User: The target is a bacterial histidine kinase; the sequence may cover only one domain of it. Target: MSDFSGRNPAIILVEDEPDILIILHRLMRDLTGGYDIITVNSGADALAQIALRRVPLVITDYNMPGMNGLQLAAAIKETSPDTSVVMITAYATPELEKRAREQRIDYYLPKPFPLDRLEQIVRDVLRK
The binder is a nanobody, numbered sequentially along the chain. Starting design: EVQLVESGGGLVQAGGSLRLSCVASGITISKHYMAWYRQPPGNERDWVATIYKGLPDEADSVKGRFTVSRDNAKNTLYLQMNSLEPEDTATYYCWDGKNRIWGQGTLVTVSS
Where does the nanobody sit?

Expert: On a mostly helical surface. The target offers small and greasy residues (A44, L47, A48, I50, A51, L52, M67, A74, A75), with polar or charged ones around them: R7, D45, Q71, E78 and T79. Every structure and outcome discussed here is computed, not measured; a model judges in silico how favourable each interface looks.

In the starting design, Y33 in CDR1 packs on the target's L47, and its side chain hydrogen-bonds to the backbone of L47 and A48. In CDR2, T50 packs on A44, and Y52 on M67 and A75. In CDR3, W95 packs on A51, while the side chain of R100 hydrogen-bonds to T79 and to the backbone of I50 and T79. The framework helps too: Y37 and W47 pack on A48, and E44 forms a salt bridge with R7.

User: Take T50→K first. What is at stake there?

Expert: T50 is a small CDR2 residue resting against the target's A44. Lysine is much longer and carries a positive charge.

The mutation underperforms the parent (the best design so far, here the starting one) by a wide margin in silico. The model no longer settles on a trustworthy bound arrangement, so there are no new contacts to read. A likely reason is that a long charged chain fits poorly where a small one met an alanine. The parent stays.

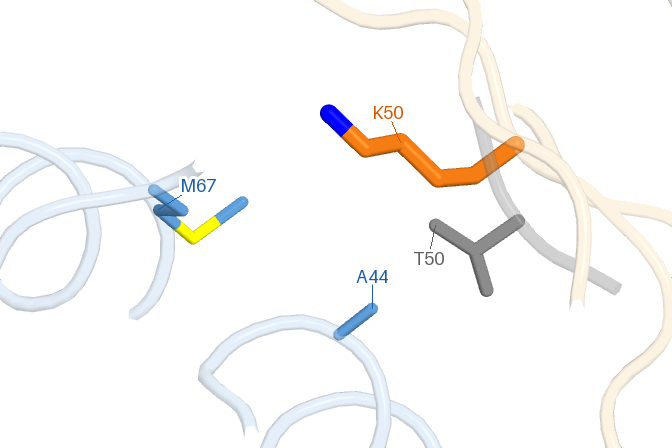
T50→K in close-up, with the old side chain in gray, the new one in orange and the target's A44 and M67 in blue. Each close-up shows one of several predicted models, with close polar atoms joined by dashes; some don't hold up in repeat predictions, and the text doesn't count them.

User: Next, Y33→E together with L55→Y. What do the old residues do?

Expert: Y33 has the L47 and A48 contacts described above. L55, in CDR2, only grazes the target's M67 and Q71.

The modelled interaction gets much weaker, and the binding pose is again too uncertain to interpret. Glutamate has no aromatic ring to lay on L47 and brings a negative charge to a greasy patch, which probably hurts. With two mutations made at once, though, the loss can't be pinned on either. The parent is unchanged.

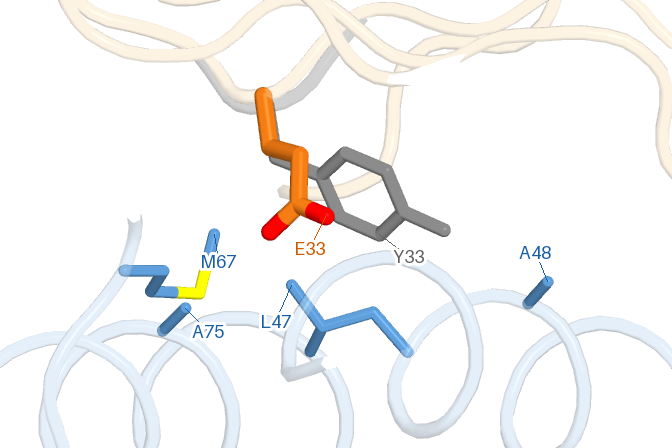
Y33→E laid onto the parent's pose, near the target's L47, A48, M67 and A75.

User: Now a triple: K53→R, L55→I and K98→R.

Expert: K53 and L55 are in CDR2. K53 has no lasting contact with the target, and L55 has only its faint touch on M67 and Q71. K98, in CDR3, lightly brushes the target's E78.

This design outperforms the parent in silico, so all three mutations carry forward. R98 now packs on E78 and forms a salt bridge with it. R53 just reaches A74, and I55 has no steady contact. Elsewhere, Y33 gains a hydrogen bond from its own backbone to E78 but gives up the one from its side chain to the backbone of L47. Arginine pairing with an acidic residue is a plausible source of the gain, though the three mutations aren't separated here.

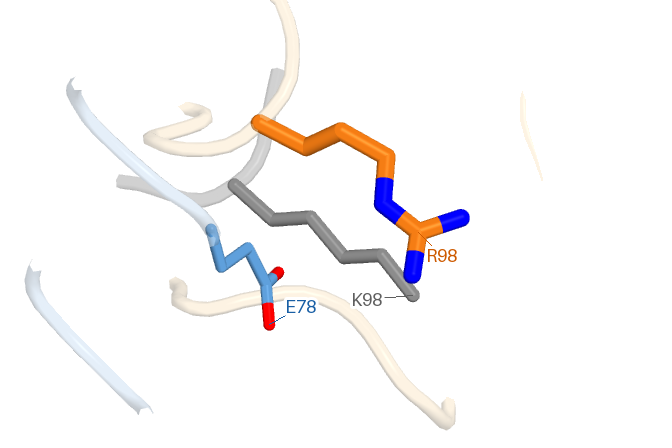
K98→R in close-up, beside the target's E78.

User: With that parent, what about Y33→N plus R53→L?

Expert: Y33 now packs on the target's L47 and T79, and its backbone bonds to E78. R53 makes only a marginal contact with A74.

The modelled interaction weakens severely, and no dependable pose comes out. Asparagine is short and polar, so it can't replace the packing of a tyrosine ring; that may be the larger part of the damage, but R53→L changes at the same time. Neither mutation is kept.

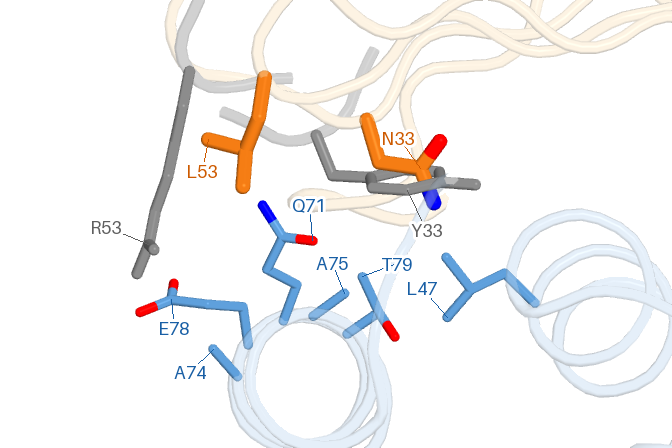
Y33→N and R53→L in close-up, with the target's L47, Q71, A74, A75, E78 and T79.

User: Then a larger aromatic: Y33→W, with R53→K and G97→S.

Expert: Y33 and R53 have the contacts just described. G97, in CDR3, lies lightly against the target's E78 and T79.

In silico, this triple falls far short of the parent. The model can't place the variant reliably, so its contacts are unknown. Tryptophan keeps an aromatic ring but is bulkier than tyrosine, and serine adds a side chain where glycine had none. Extra bulk in a close-fitting region could be the problem, but no single mutation can be blamed. The parent stands.

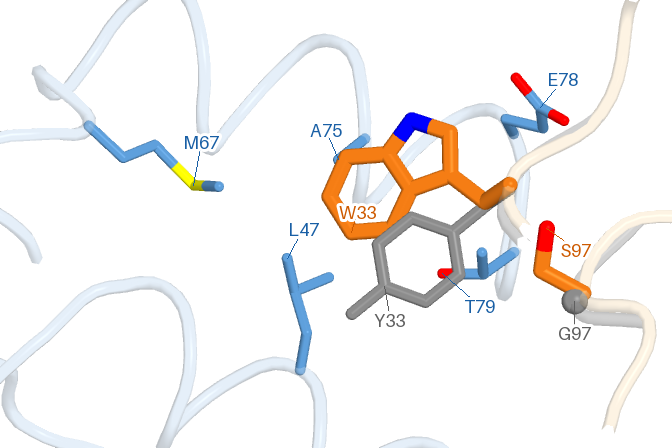
Y33→W and G97→S laid onto the parent's pose, near the target's L47, M67, A75, E78 and T79.

User: Move to CDR3: R100→H, paired with D57→L in CDR2.

Expert: The side chain of R100 hydrogen-bonds to the backbone of the target's I50 and T79. D57 has slight contact with A44.

The pair underperforms the parent heavily in silico, and its pose can't be trusted. Histidine is shorter than arginine and has fewer groups for hydrogen bonding, so it may not hold both backbone positions. The change at D57 could also contribute. Both mutations are dropped.

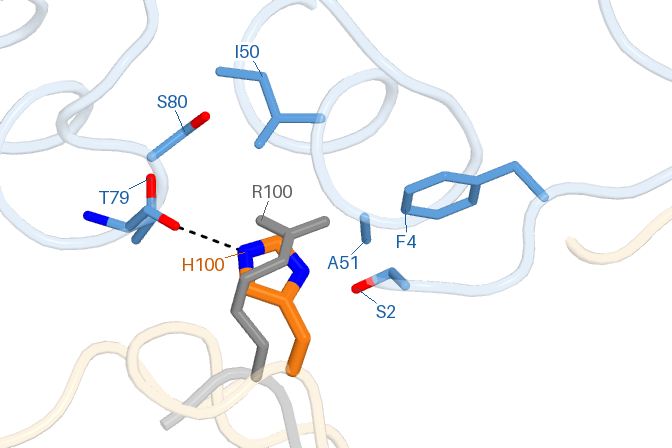
R100→H in close-up, with the target's S2, F4, I50, A51, T79 and S80.

User: And R100→T, with R53→N?

Expert: The same arginine, with its two backbone partners, is replaced by a much smaller residue. R53 still has only its weak touch on A74.

The modelled interaction again becomes far weaker, with no clear binding arrangement. Threonine can hydrogen-bond but is too short to reach as far as arginine, which is the likelier weakness, since R53 had little contact to lose. That remains an inference, because the two changes come together. The parent is retained.

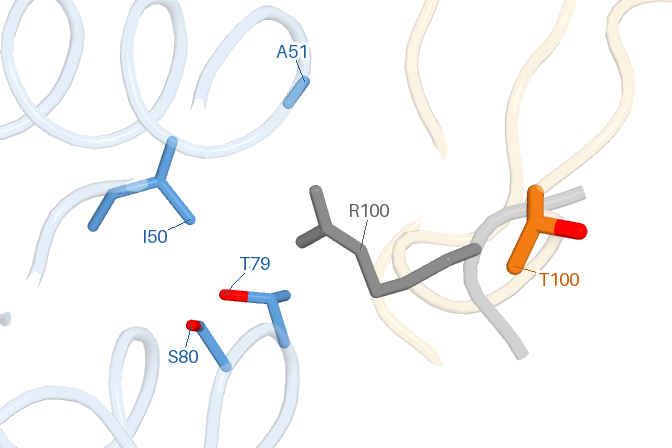
R100→T laid onto the parent's pose, near the target's I50, A51, T79 and S80.

User: Now Y33→Q by itself.

Expert: This one isolates position 33, where tyrosine packs on the target's L47 and T79 and its backbone bonds to E78.

The single mutation is enough for the design to underperform the parent by a large margin in silico, and the model finds no pose worth reading. Glutamine is polar and has no ring, so the lost aromatic packing is the probable cause. Y33 remains in the parent.

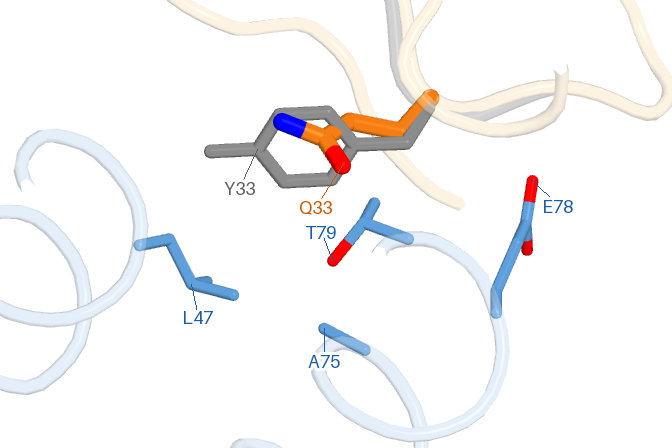
Y33→Q laid onto the parent's pose, with the target's L47, A75, E78 and T79.

User: Its neighbour next: H32→R, also alone.

Expert: H32, in CDR1, has only a light contact with the target's E78. Arginine is longer and positively charged.

H32→R outperforms the parent in silico and becomes part of the new parent. Yet the listed contact hardly changes: R32 also just grazes E78. The contacts therefore don't explain the gain. A general attraction between the positive arginine and the negative glutamate is one possibility.

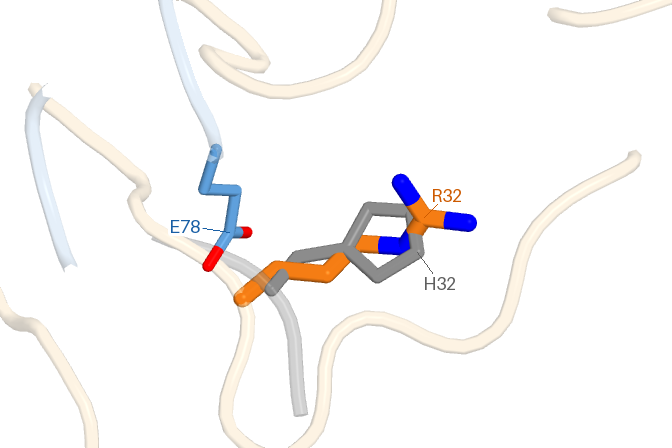
H32→R in close-up, beside the target's E78.

User: What about Y33→M, Y52→G and D57→G together?

Expert: Y33 has its usual contacts. Y52 packs on the target's A75 and hydrogen-bonds to E78, while D57 lies loosely against A44.

The modelled interaction gets much weaker. M33 packs only on T79, G52 makes no steady contact, and G57 still touches A44 faintly. Y37 also loses its contacts with A48. There are gains, as R53 forms a salt bridge with E78 and I55 packs on L47 and M67, but they don't compensate. Removing two aromatic side chains probably strips away too much packing, although the shares of the three mutations are unknown. None is kept.

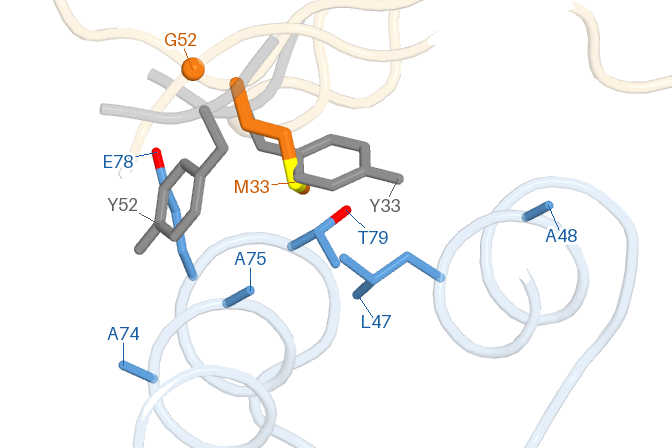
Y33→M and Y52→G in close-up, with the target's L47, A48, A74, A75, E78 and T79.

User: And R32→W, Y33→L and R100→K?

Expert: R32 brushes the target's E78, and Y33 packs on L47 and T79. R100 packs on I50 as well as bonding to the backbone of I50 and T79.

In silico the triple is far behind the parent, with no reliable pose. Lysine keeps the positive charge at position 100 but has fewer hydrogen-bonding groups than arginine, and leucine is greasy without being aromatic. Either could matter, as could the lost charge at 32; this design can't tell them apart. The parent holds.

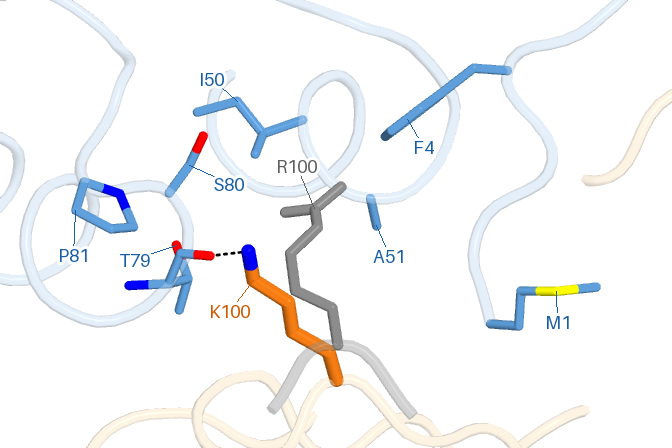
R100→K in close-up, with the target's M1, F4, I50, A51, T79, S80 and P81.

User: Back to CDR2: Y52→W with P56→L.

Expert: Y52 packs on the target's A75 and hydrogen-bonds to E78. P56 has no steady contact with the target.

The pair outperforms the parent in silico, and both mutations carry forward. W52 packs on M67, Q71, A74 and A75 and keeps a hydrogen bond to E78. L56, like P56, touches nothing steadily. Tryptophan's larger aromatic surface is the likely source of the gain, though an indirect effect of L56 can't be excluded.

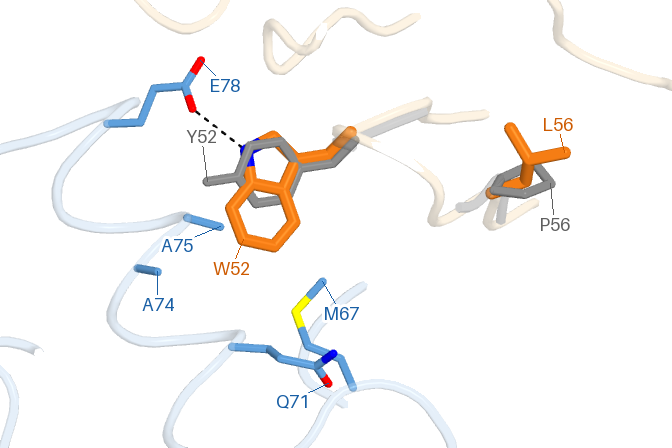
Y52→W and P56→L in close-up, with the target's M67, Q71, A74, A75 and E78.

User: Now R98→G alone. That residue has the salt bridge, doesn't it?

Expert: Yes. R98 packs on the target's E78 and pairs with its charge. Glycine has no side chain to do either.

The design performs about level with the parent in silico, so the parent is kept. G98 has only a faint contact with E78. The salt bridge therefore seems to add little by itself in this context, perhaps because it lies at an exposed edge. That also calls for caution about crediting K98→R with the earlier gain.

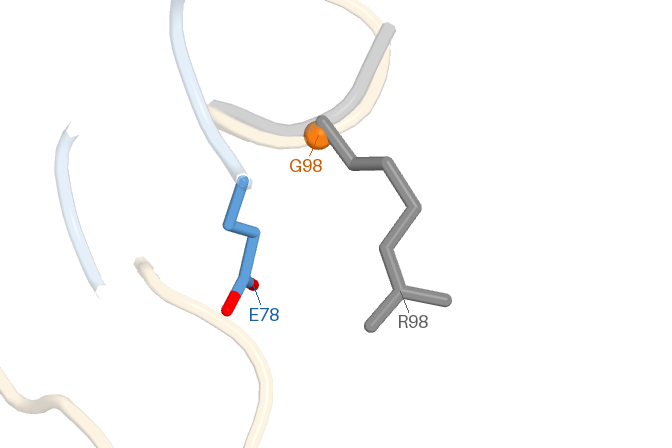
R98→G in close-up, beside the target's E78.

User: Next, G97→I with R100→L.

Expert: G97 sits lightly against the target's E78 and T79. R100 has its packing on I50 and its two backbone hydrogen bonds.

The modelled interaction collapses to far below the parent's, without a usable pose. Leucine can't form the side-chain hydrogen bonds that arginine makes, and isoleucine puts bulk where there was none. Both are reasonable suspects, and neither is isolated. The parent doesn't change.

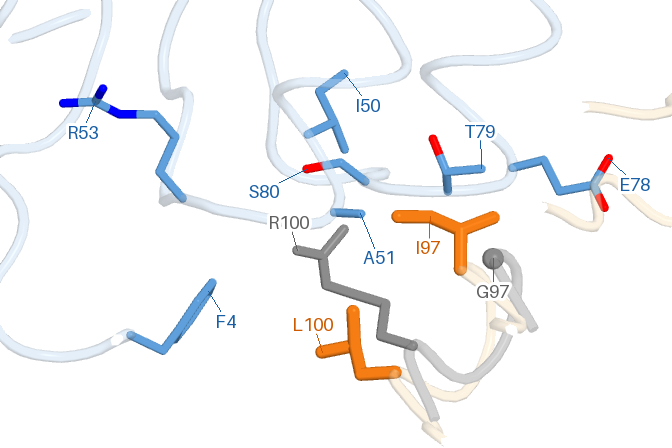
R100→L and G97→I laid onto the parent's pose, with the target's F4, I50, A51, R53, E78, T79 and S80.

User: What about W52→Y, R98→K and R100→K?

Expert: W52 has its broad packing and its bond to E78, R98 its salt bridge, and R100 its contacts with I50 and T79.

This triple underperforms the parent by a wide margin in silico. Y52 still packs on M67, A75 and E78 and keeps a hydrogen bond to E78. K98 only skims E78 and T79, and K100 bonds to the backbone of T79 but no longer to I50. A new salt bridge from R53 to E78 doesn't rescue the design. The reduced grip at position 100 may weigh most, but the mutations came together. All three are rejected.

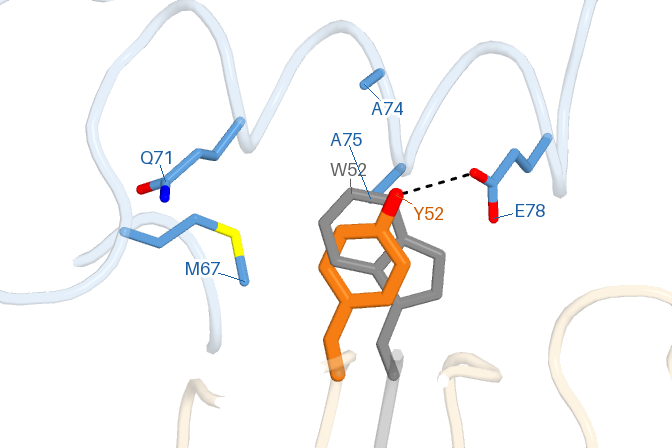
W52→Y in close-up, with the target's M67, Q71, A74, A75 and E78.

User: And W52→H with W95→S?

Expert: W52 covers M67, Q71, A74 and A75 on the target. W95, in CDR3, packs on A51 and T79.

The modelled interaction is much weaker than the parent's, and the pose is unresolved. Two large aromatic residues give way to smaller, more polar ones, so lost packing is the natural inference, without a way to divide the blame. Both tryptophans stay.

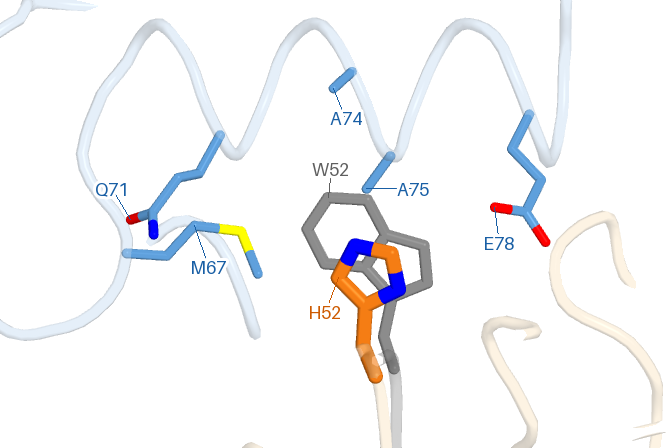
W52→H laid onto the parent's pose, with the target's M67, Q71, A74, A75 and E78.

User: Then R32→N, R53→Y and R98→Q.

Expert: R32 lightly touches the target's E78, R53 barely reaches A74, and R98 has the salt bridge to E78.

In silico, the design is far worse than the parent, and no confident arrangement emerges. Three positive charges disappear near an acidic residue, which may weaken a shared attraction. R98→G alone made little difference, so the loss of R98's charge is unlikely to be the whole story. The parent survives intact.

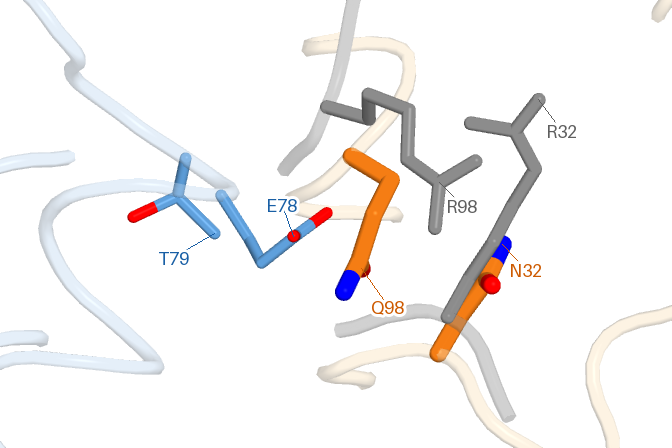
R98→Q and R32→N in close-up, with the target's E78 and T79.

User: Which design stands at the end, and how does it differ from the start?

Expert: The parent from Y52→W plus P56→L is the overall best, and it far outperforms the starting design in silico. It carries H32→R, Y52→W, K53→R, L55→I, P56→L and K98→R. Whether it really binds is unknown. Final design: EVQLVESGGGLVQAGGSLRLSCVASGITISKRYMAWYRQPPGNERDWVATIWRGILDEADSVKGRFTVSRDNAKNTLYLQMNSLEPEDTATYYCWDGRNRIWGQGTLVTVSS

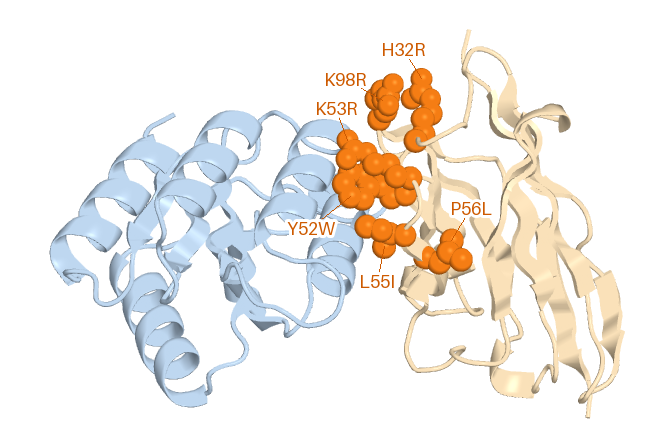
The whole final complex, with the target in pale blue, the binder in pale orange and the side chains that differ from the start as orange spheres.

User: So what does this target want from a binder?

Expert: The predictions favor an aromatic core with positive charge beside it. Y33 is the clearest requirement: glutamine alone is heavily penalised there, and E, N, W, M and L all sit in failing combinations. Tyrosine's ring and its size both seem to suit the patch around the target's L47 and T79.

At position 52, a broad aromatic residue is favored against M67, Q71, A74 and A75. Tryptophan arrives in an improved design, while glycine and histidine appear only in poor ones, always with other changes. W95 probably plays a similar role over A51, though its replacement was never tried alone.

R100 looks valuable for reaching the backbone of I50 and T79. H, T, K and L all coincide with large losses, but never by themselves, so this is a strong suspicion, not a proven rule.

Around E78, the predictions favor positive charge, with R32 the best-supported case because it helps alone. R98 makes a salt bridge but can become glycine at little predicted cost, so a visible contact isn't always an important one.

What to avoid: lysine at position 50, beside A44, and non-aromatic replacements at 33. Added bulk at G97 is also doubtful, though it was only tried in combination.